Interviewer: A glutamate on one helix of our target, a universal stress protein from Gammaproteobacteria, is surrounded by side chains of the starting nanobody.

The target sequence is: MSESDDLPPLLLCLDLEAGSRELACEAARYAARCHMPVRVVHVLQSPLDRRDRAGRLERLQALCHKLLPEVPETHIHLEEGVPEECIVAVAEHYSTGPILLGRRRRQTVERIYVGSTTSAVISLAQRPVLVIPLPVDHP

The nanobody starts as: DVQLQASGGGSVQAGGSLRLSCVASQNIFTLYGMGWYRQVPGSQRERVALIIGRLIKYAGSVEGRFTISRDNAKNSIYLQMNNLKPEDSAVYYCRAYKGRDYWGQGTQVTVSS

Folding the sequences together gives this model.
Amino acid sequence: MSESDDLPPLLLCLDLEAGSRELACEAARYAARCHMPVRVVHVLQSPLDRRDRAGRLERLQALCHKLLPEVPETHIHLEEGVPEECIVAVAEHYSTGPILLGRRRRQTVERIYVGSTTSAVISLAQRPVLVIPLPVDHP
Amino acid sequence: DVQLQASGGGSVQAGGSLRLSCVASQNIFTLYGMGWYRQVPGSQRERVALIIGRLIKYAGSVEGRFTISRDNAKNSIYLQMNNLKPEDSAVYYCRAYKGRDYWGQGTQVTVSS
Repeated sequence: MSESDDLPPLLLCLDLEAGSRELACEAARYAARCHMPVRVVHVLQSPLDRRDRAGRLERLQALCHKLLPEVPETHIHLEEGVPEECIVAVAEHYSTGPILLGRRRRQTVERIYVGSTTSAVISLAQRPVLVIPLPVDHP
Repeated sequence: DVQLQASGGGSVQAGGSLRLSCVASQNIFTLYGMGWYRQVPGSQRERVALIIGRLIKYAGSVEGRFTISRDNAKNSIYLQMNNLKPEDSAVYYCRAYKGRDYWGQGTQVTVSS
């Protein structure tokens, strides 16, 4: 089957907060080096985010157009719900390869922090999860 | 839009069993996932069981006692709850996911010691 010859897409998870551009760049480099397709998912978790769905979609599409130009519109997913459940559901539905997440540092603590979404995805997913440390912000 | 109707709640003695049902308004085969959640007044809604494709996960507190299942022909999921404990008392909500969350109205489960 052609599926056995194709690499499953990398699933890039973006929250559109600080570090999202850096994470998209890392995903682009990784995908290019490995010749993998990319799918992108962003989850509208809070009621406020859901009220601004159009604005969030525009920001997501703009980021992808600039940093991930090879990703077609049909591979950019805007989902609403509990982040880890949405991420794993997209991964299962599209039979993706690894799930790519960023890990943010905390502003007041220099040590590494693993967010609740990342921990929940690792616990829930039955596929590789790549956690990319995002750069330390320089004041 | 997906509409969900949950049922099967009630009162039972500790150690007893209940089976919850959730019927969806559309073919559940097309949904990305479904699950059961519960909430005690004043607390956050807690995930109890989740079914996404072939993936099934339970909260640690119910593992081994609760079983989620799916019947595509009836557009339904079920939660078989065995060896019930007073701490399982809550309003149980059915959830479906397809691009966004859809929630049922909930069904009350009360477990007497």

What holds that glutamate?

Designer: Every structure and binding outcome here comes from computation, with nothing measured. Numbering each chain sequentially, with no antibody scheme, the glutamate is the target's E85. The binder's R47 and R95 form salt bridges with it, Y37 gives it a hydrogen bond, and L50 rests against it.

Interviewer: The first candidate is Y97D, in CDR3. The tyrosine hydrogen-bonds to the target's E79 and lies against E79, C86 and A89. What happens?

Designer: Predicted affinity decreases, and the starting design remains the parent sequence. The candidate cannot be placed reliably on the target, so its contacts are unknown. Losing the ring and bringing a negative charge toward E79 probably both hurt.

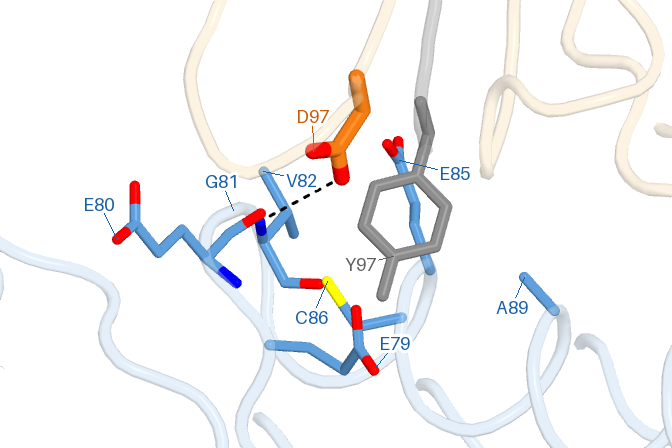
Y97D near target E79, C86 and A89, with the old side chain gray, the new one orange and target residues blue. Each close-up shows one of several predicted models, with close polar atoms joined by dashes; some don't hold up in repeat predictions, and the text doesn't count them.

Interviewer: What about Y32W in CDR1, where the tyrosine touches the target's H93?

Designer: The modelled interface improves, and this becomes the parent sequence. Tryptophan keeps H93 and also reaches A89, V90 and Y94 on the same target helix, so the gain likely comes from its broader ring burying more surface. Elsewhere, the binder's R100 no longer sits near the like-charged target R53.

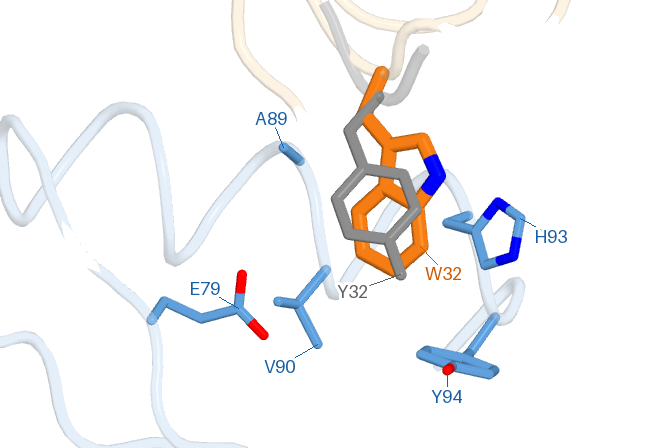
Y32W with target A89, V90, H93 and Y94.

Interviewer: In CDR2, L55 lies against the target's E92 and Q126. How does L55I fare?

Designer: It is predicted to bind more tightly and is carried forward. Isoleucine touches the same residues, so its own contacts don't explain the gain. The binder's L50 picks up contact with target L124, which may reflect a subtle resettling of CDR2.

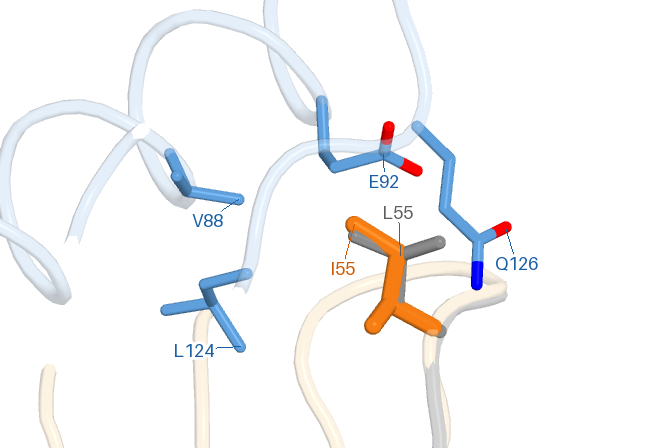
L55I with target V88, E92, L124 and Q126.

Interviewer: W32I replaces the ring covering target A89, V90, H93 and Y94. What follows?

Designer: This candidate is expected to be a far weaker binder, so W32 stays. Isoleucine reaches A89 and H93 but misses V90 and Y94. Being hydrophobic is apparently not enough for a side chain too small to span the patch.

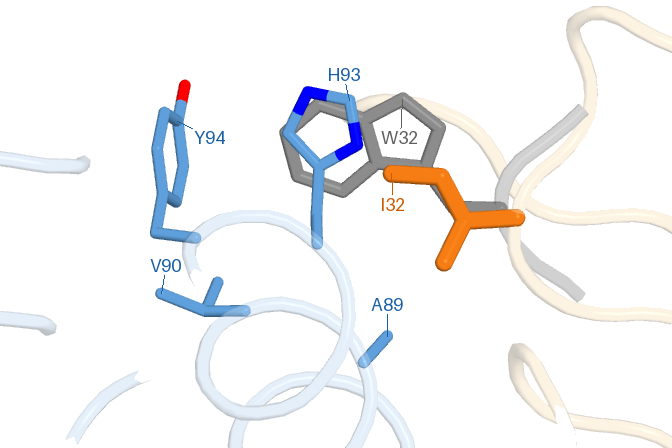
W32I beside target A89, V90, H93 and Y94.

Interviewer: In CDR3, R100 rests on the target's E80, near the positive charge of target R50. What does R100I do?

Designer: The modelled interface deteriorates, and the parent sequence keeps its arginine. Isoleucine still touches E80 and removes the like-charge pairing. My inference is that a positive charge beside the acidic E80 is worth more than that repulsion costs.

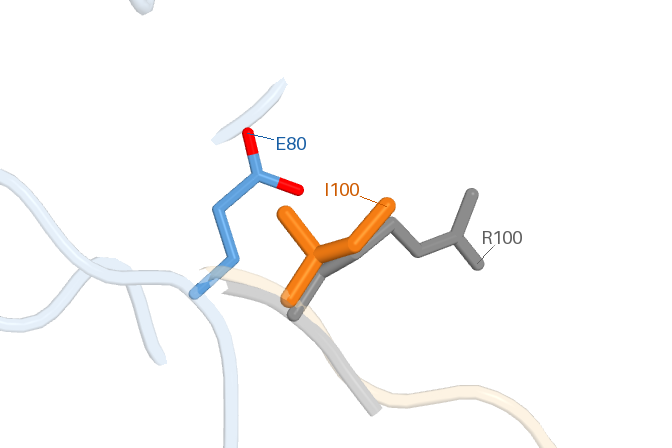
R100I next to target E80.

Interviewer: And L50N? That CDR2 leucine sits against target E85 and L124.

Designer: Predicted affinity decreases sharply, and the substitution is dropped. Asparagine hydrogen-bonds to E85 but loses L124, while the binder's I52 gains L124 and loses target E92. The new bond seems a poor exchange for leucine's nonpolar fit.

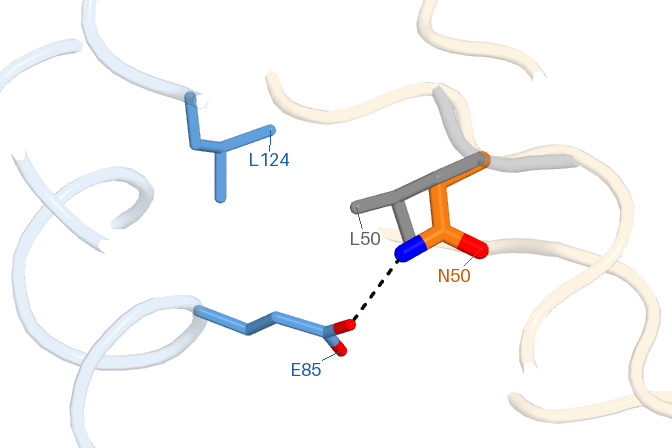
L50N with target E85 and L124.

Interviewer: F29L+M34V changes two CDR1 residues, neither in consistent contact with the target. What is the result?

Designer: The pair is expected to make a stronger binder, and both enter the parent sequence. Neither new residue settles against the target either, so contacts offer no explanation. They might influence the shape of the loop carrying W32, but their contributions cannot be separated.

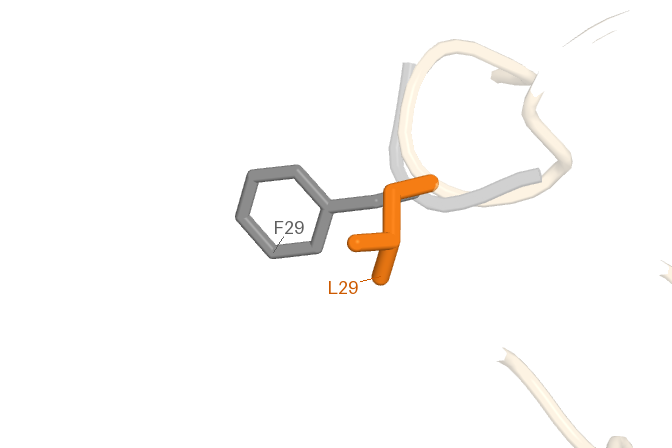
F29L, with no target residue close enough to be drawn.

Interviewer: I52, in CDR2, touches E85, V88, A89 and E92 along the target helix. How does I52T compare?

Designer: It is predicted to bind more weakly, so isoleucine remains. Threonine retains V88, A89 and E92 but loses E85. Being smaller and more polar, it probably covers the nonpolar surface around V88 and A89 less well.

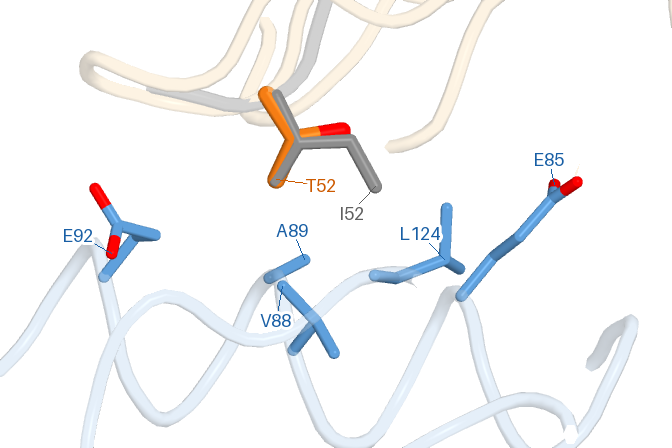
I52T with target E85, V88, A89 and E92.

Interviewer: Take I55T+K57F, also in CDR2. I55 touches target E92 and Q126, while K57 lies on target L124 and hydrogen-bonds to the backbone of S123.

Designer: Here predicted affinity decreases, and neither substitution is kept. Threonine holds Q126 but loses E92, and phenylalanine holds L124 but cannot donate the hydrogen bond. Either loss, or both, could be responsible.

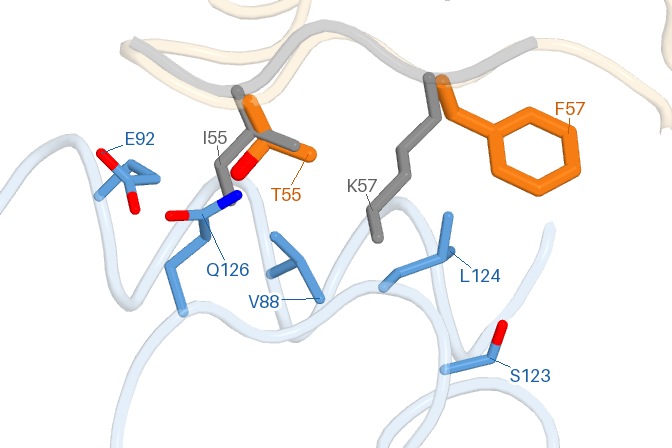
I55T+K57F with target E92, S123, L124 and Q126.

Interviewer: What about Y97R, replacing the tyrosine that bonds to target E79 and lies over E79, C86 and A89?

Designer: A weaker binder is expected, so Y97 stays. Arginine forms a salt bridge with E79, bonds to the backbone of target E80 and touches C86, but leaves A89. E80 also loses its salt bridge to the binder's R100 and its backbone hydrogen bond to the binder's D101. The new charge pair apparently cannot repay the lost ring and the disturbance to CDR3.

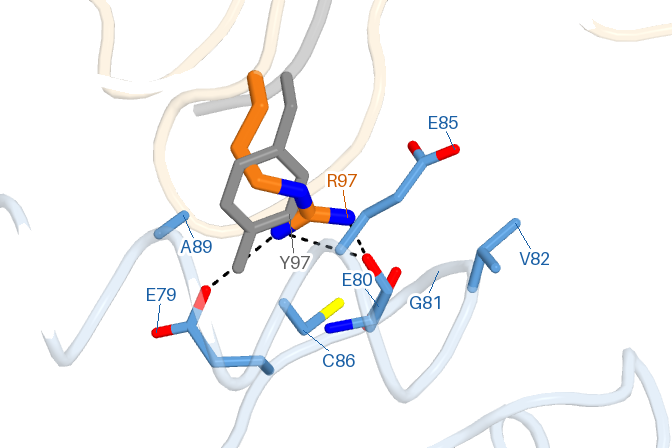
Y97R with target E79, E80, C86 and A89.

Interviewer: In L50M+R95M, the leucine touches target E85 and L124, and the CDR3 arginine forms a salt bridge with E85. How does that go?

Designer: The modelled interface deteriorates greatly, leaving the parent sequence as it is. M50 touches E85 but not L124, and M95 only grazes E85. The binder's I52 loses target E92, while its D101 gains target G81. Removing a charge partner of E85 is a plausible cause, though neither substitution is tested alone.

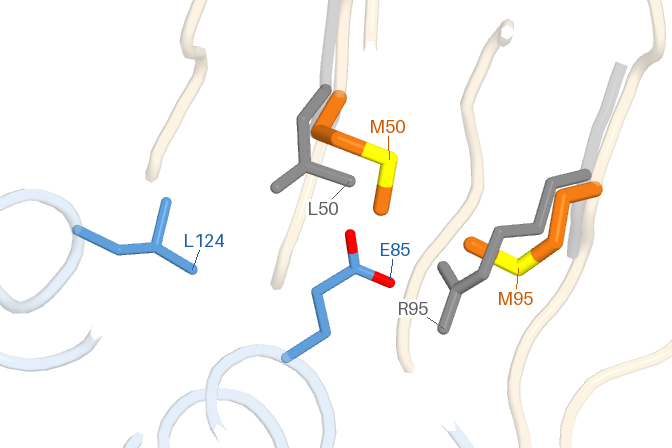
L50M+R95M with target E85 and L124.

Interviewer: W32E puts glutamate where tryptophan meets target A89, V90, H93 and Y94. What is predicted?

Designer: The candidate is predicted to bind much more weakly and is set aside. All of that packing disappears, and the glutamate sits near the target's E79. Repulsion probably adds to the cost of uncovering the patch.

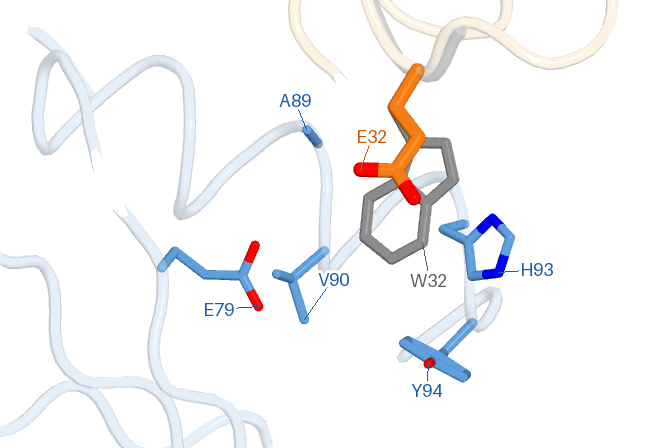
W32E with target E79, A89, V90, H93 and Y94.

Interviewer: And W32L, starting from the same tryptophan contacts?

Designer: Predicted affinity decreases, so tryptophan is retained. Leucine touches only the target's H93. The contacts don't explain why it suffers less than isoleucine, but all the variants here suggest that a broad aromatic face suits the patch best.

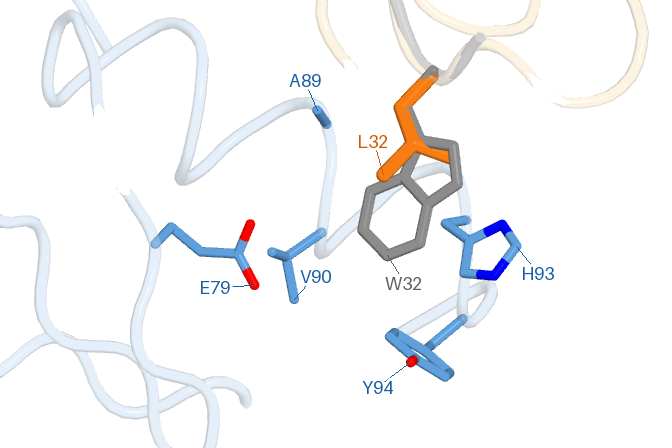
W32L near target A89, V90, H93 and Y94.

Interviewer: R54, in CDR2, hydrogen-bonds through its backbone to the target's E92. What does R54Q change?

Designer: Predicted affinity is about the same, and the parent sequence stands. Glutamine only brushes E92, which suggests that neither the arginine side chain nor that bond contributes much.

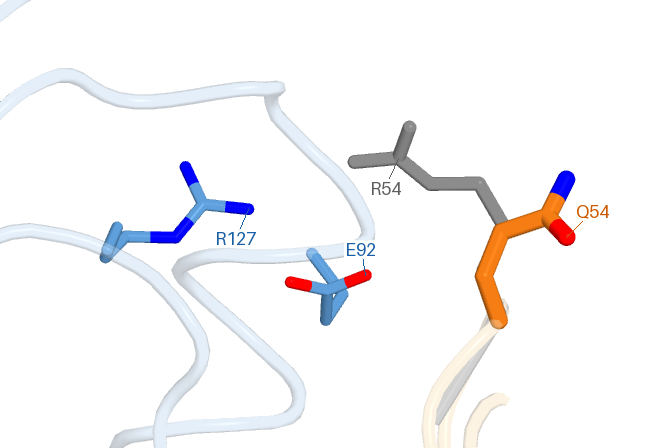
R54Q with target E92 and R127.

Interviewer: How about R54S, from that same backbone bond to target E92?

Designer: The modelled interface is essentially no better or worse, so R54 stays. Serine keeps the backbone bond and adds a side-chain bond to E92, while the binder's R100 comes near the like-charged target R50. The extra bond may simply replace one with water.

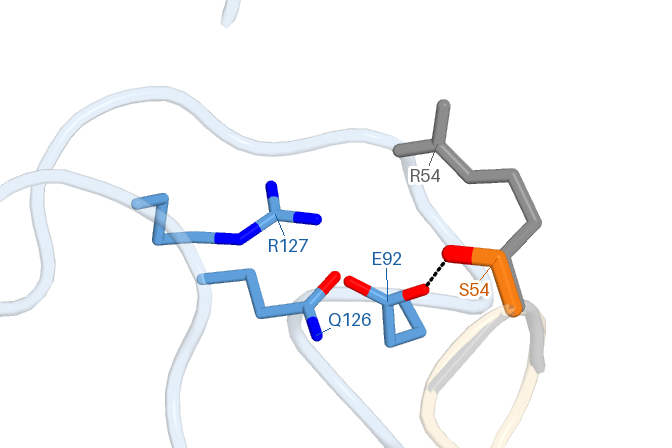
R54S with target E92, Q126 and R127.

Interviewer: Which design comes out best overall?

Designer: The one carrying F29L+Y32W+M34V+L55I. It is predicted to bind far more tightly than the start, and its interface is modelled with confidence.

Its sequence is: DVQLQASGGGSVQAGGSLRLSCVASQNILTLWGVGWYRQVPGSQRERVALIIGRIIKYAGSVEGRFTISRDNAKNSIYLQMNNLKPEDSAVYYCRAYKGRDYWGQGTQVTVSS

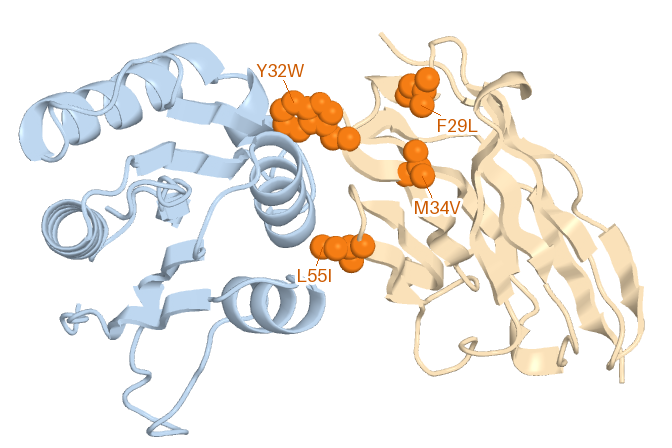
The whole final complex, with the target pale blue, the binder pale orange and side chains that differ from the start as orange spheres.

Interviewer: So what does this target want from a binder?

Designer: The predictions favor close packing along the target's acidic helix, with polar partners for its glutamates. On the binder, that means tryptophan at 32 over target A89, V90, H93 and Y94, and tyrosine at 97 to combine packing with a hydrogen bond to target E79. In CDR2, they favor leucine at 50 and isoleucine at 52 and 55. L29 and V34 help as a pair without lasting target contact, and position 54 tolerates glutamine or serine.

The best model also keeps the binder's Y37, R47 and R95 around target E85, its K57 bonded to target S123, and its R100 paired with target E80. The binder's G99 and D101 bond to the E80 backbone, and D101 pairs with target R50. Of these binder residues, only R100 is changed alone, so the case for the others is less direct.

The predictions argue against smaller or acidic residues at 32, either charge at 97, small polar residues at 50 or 52, and removing the charge at 100. In these models, a new hydrogen bond or salt bridge does not pay when it costs well-fitted packing.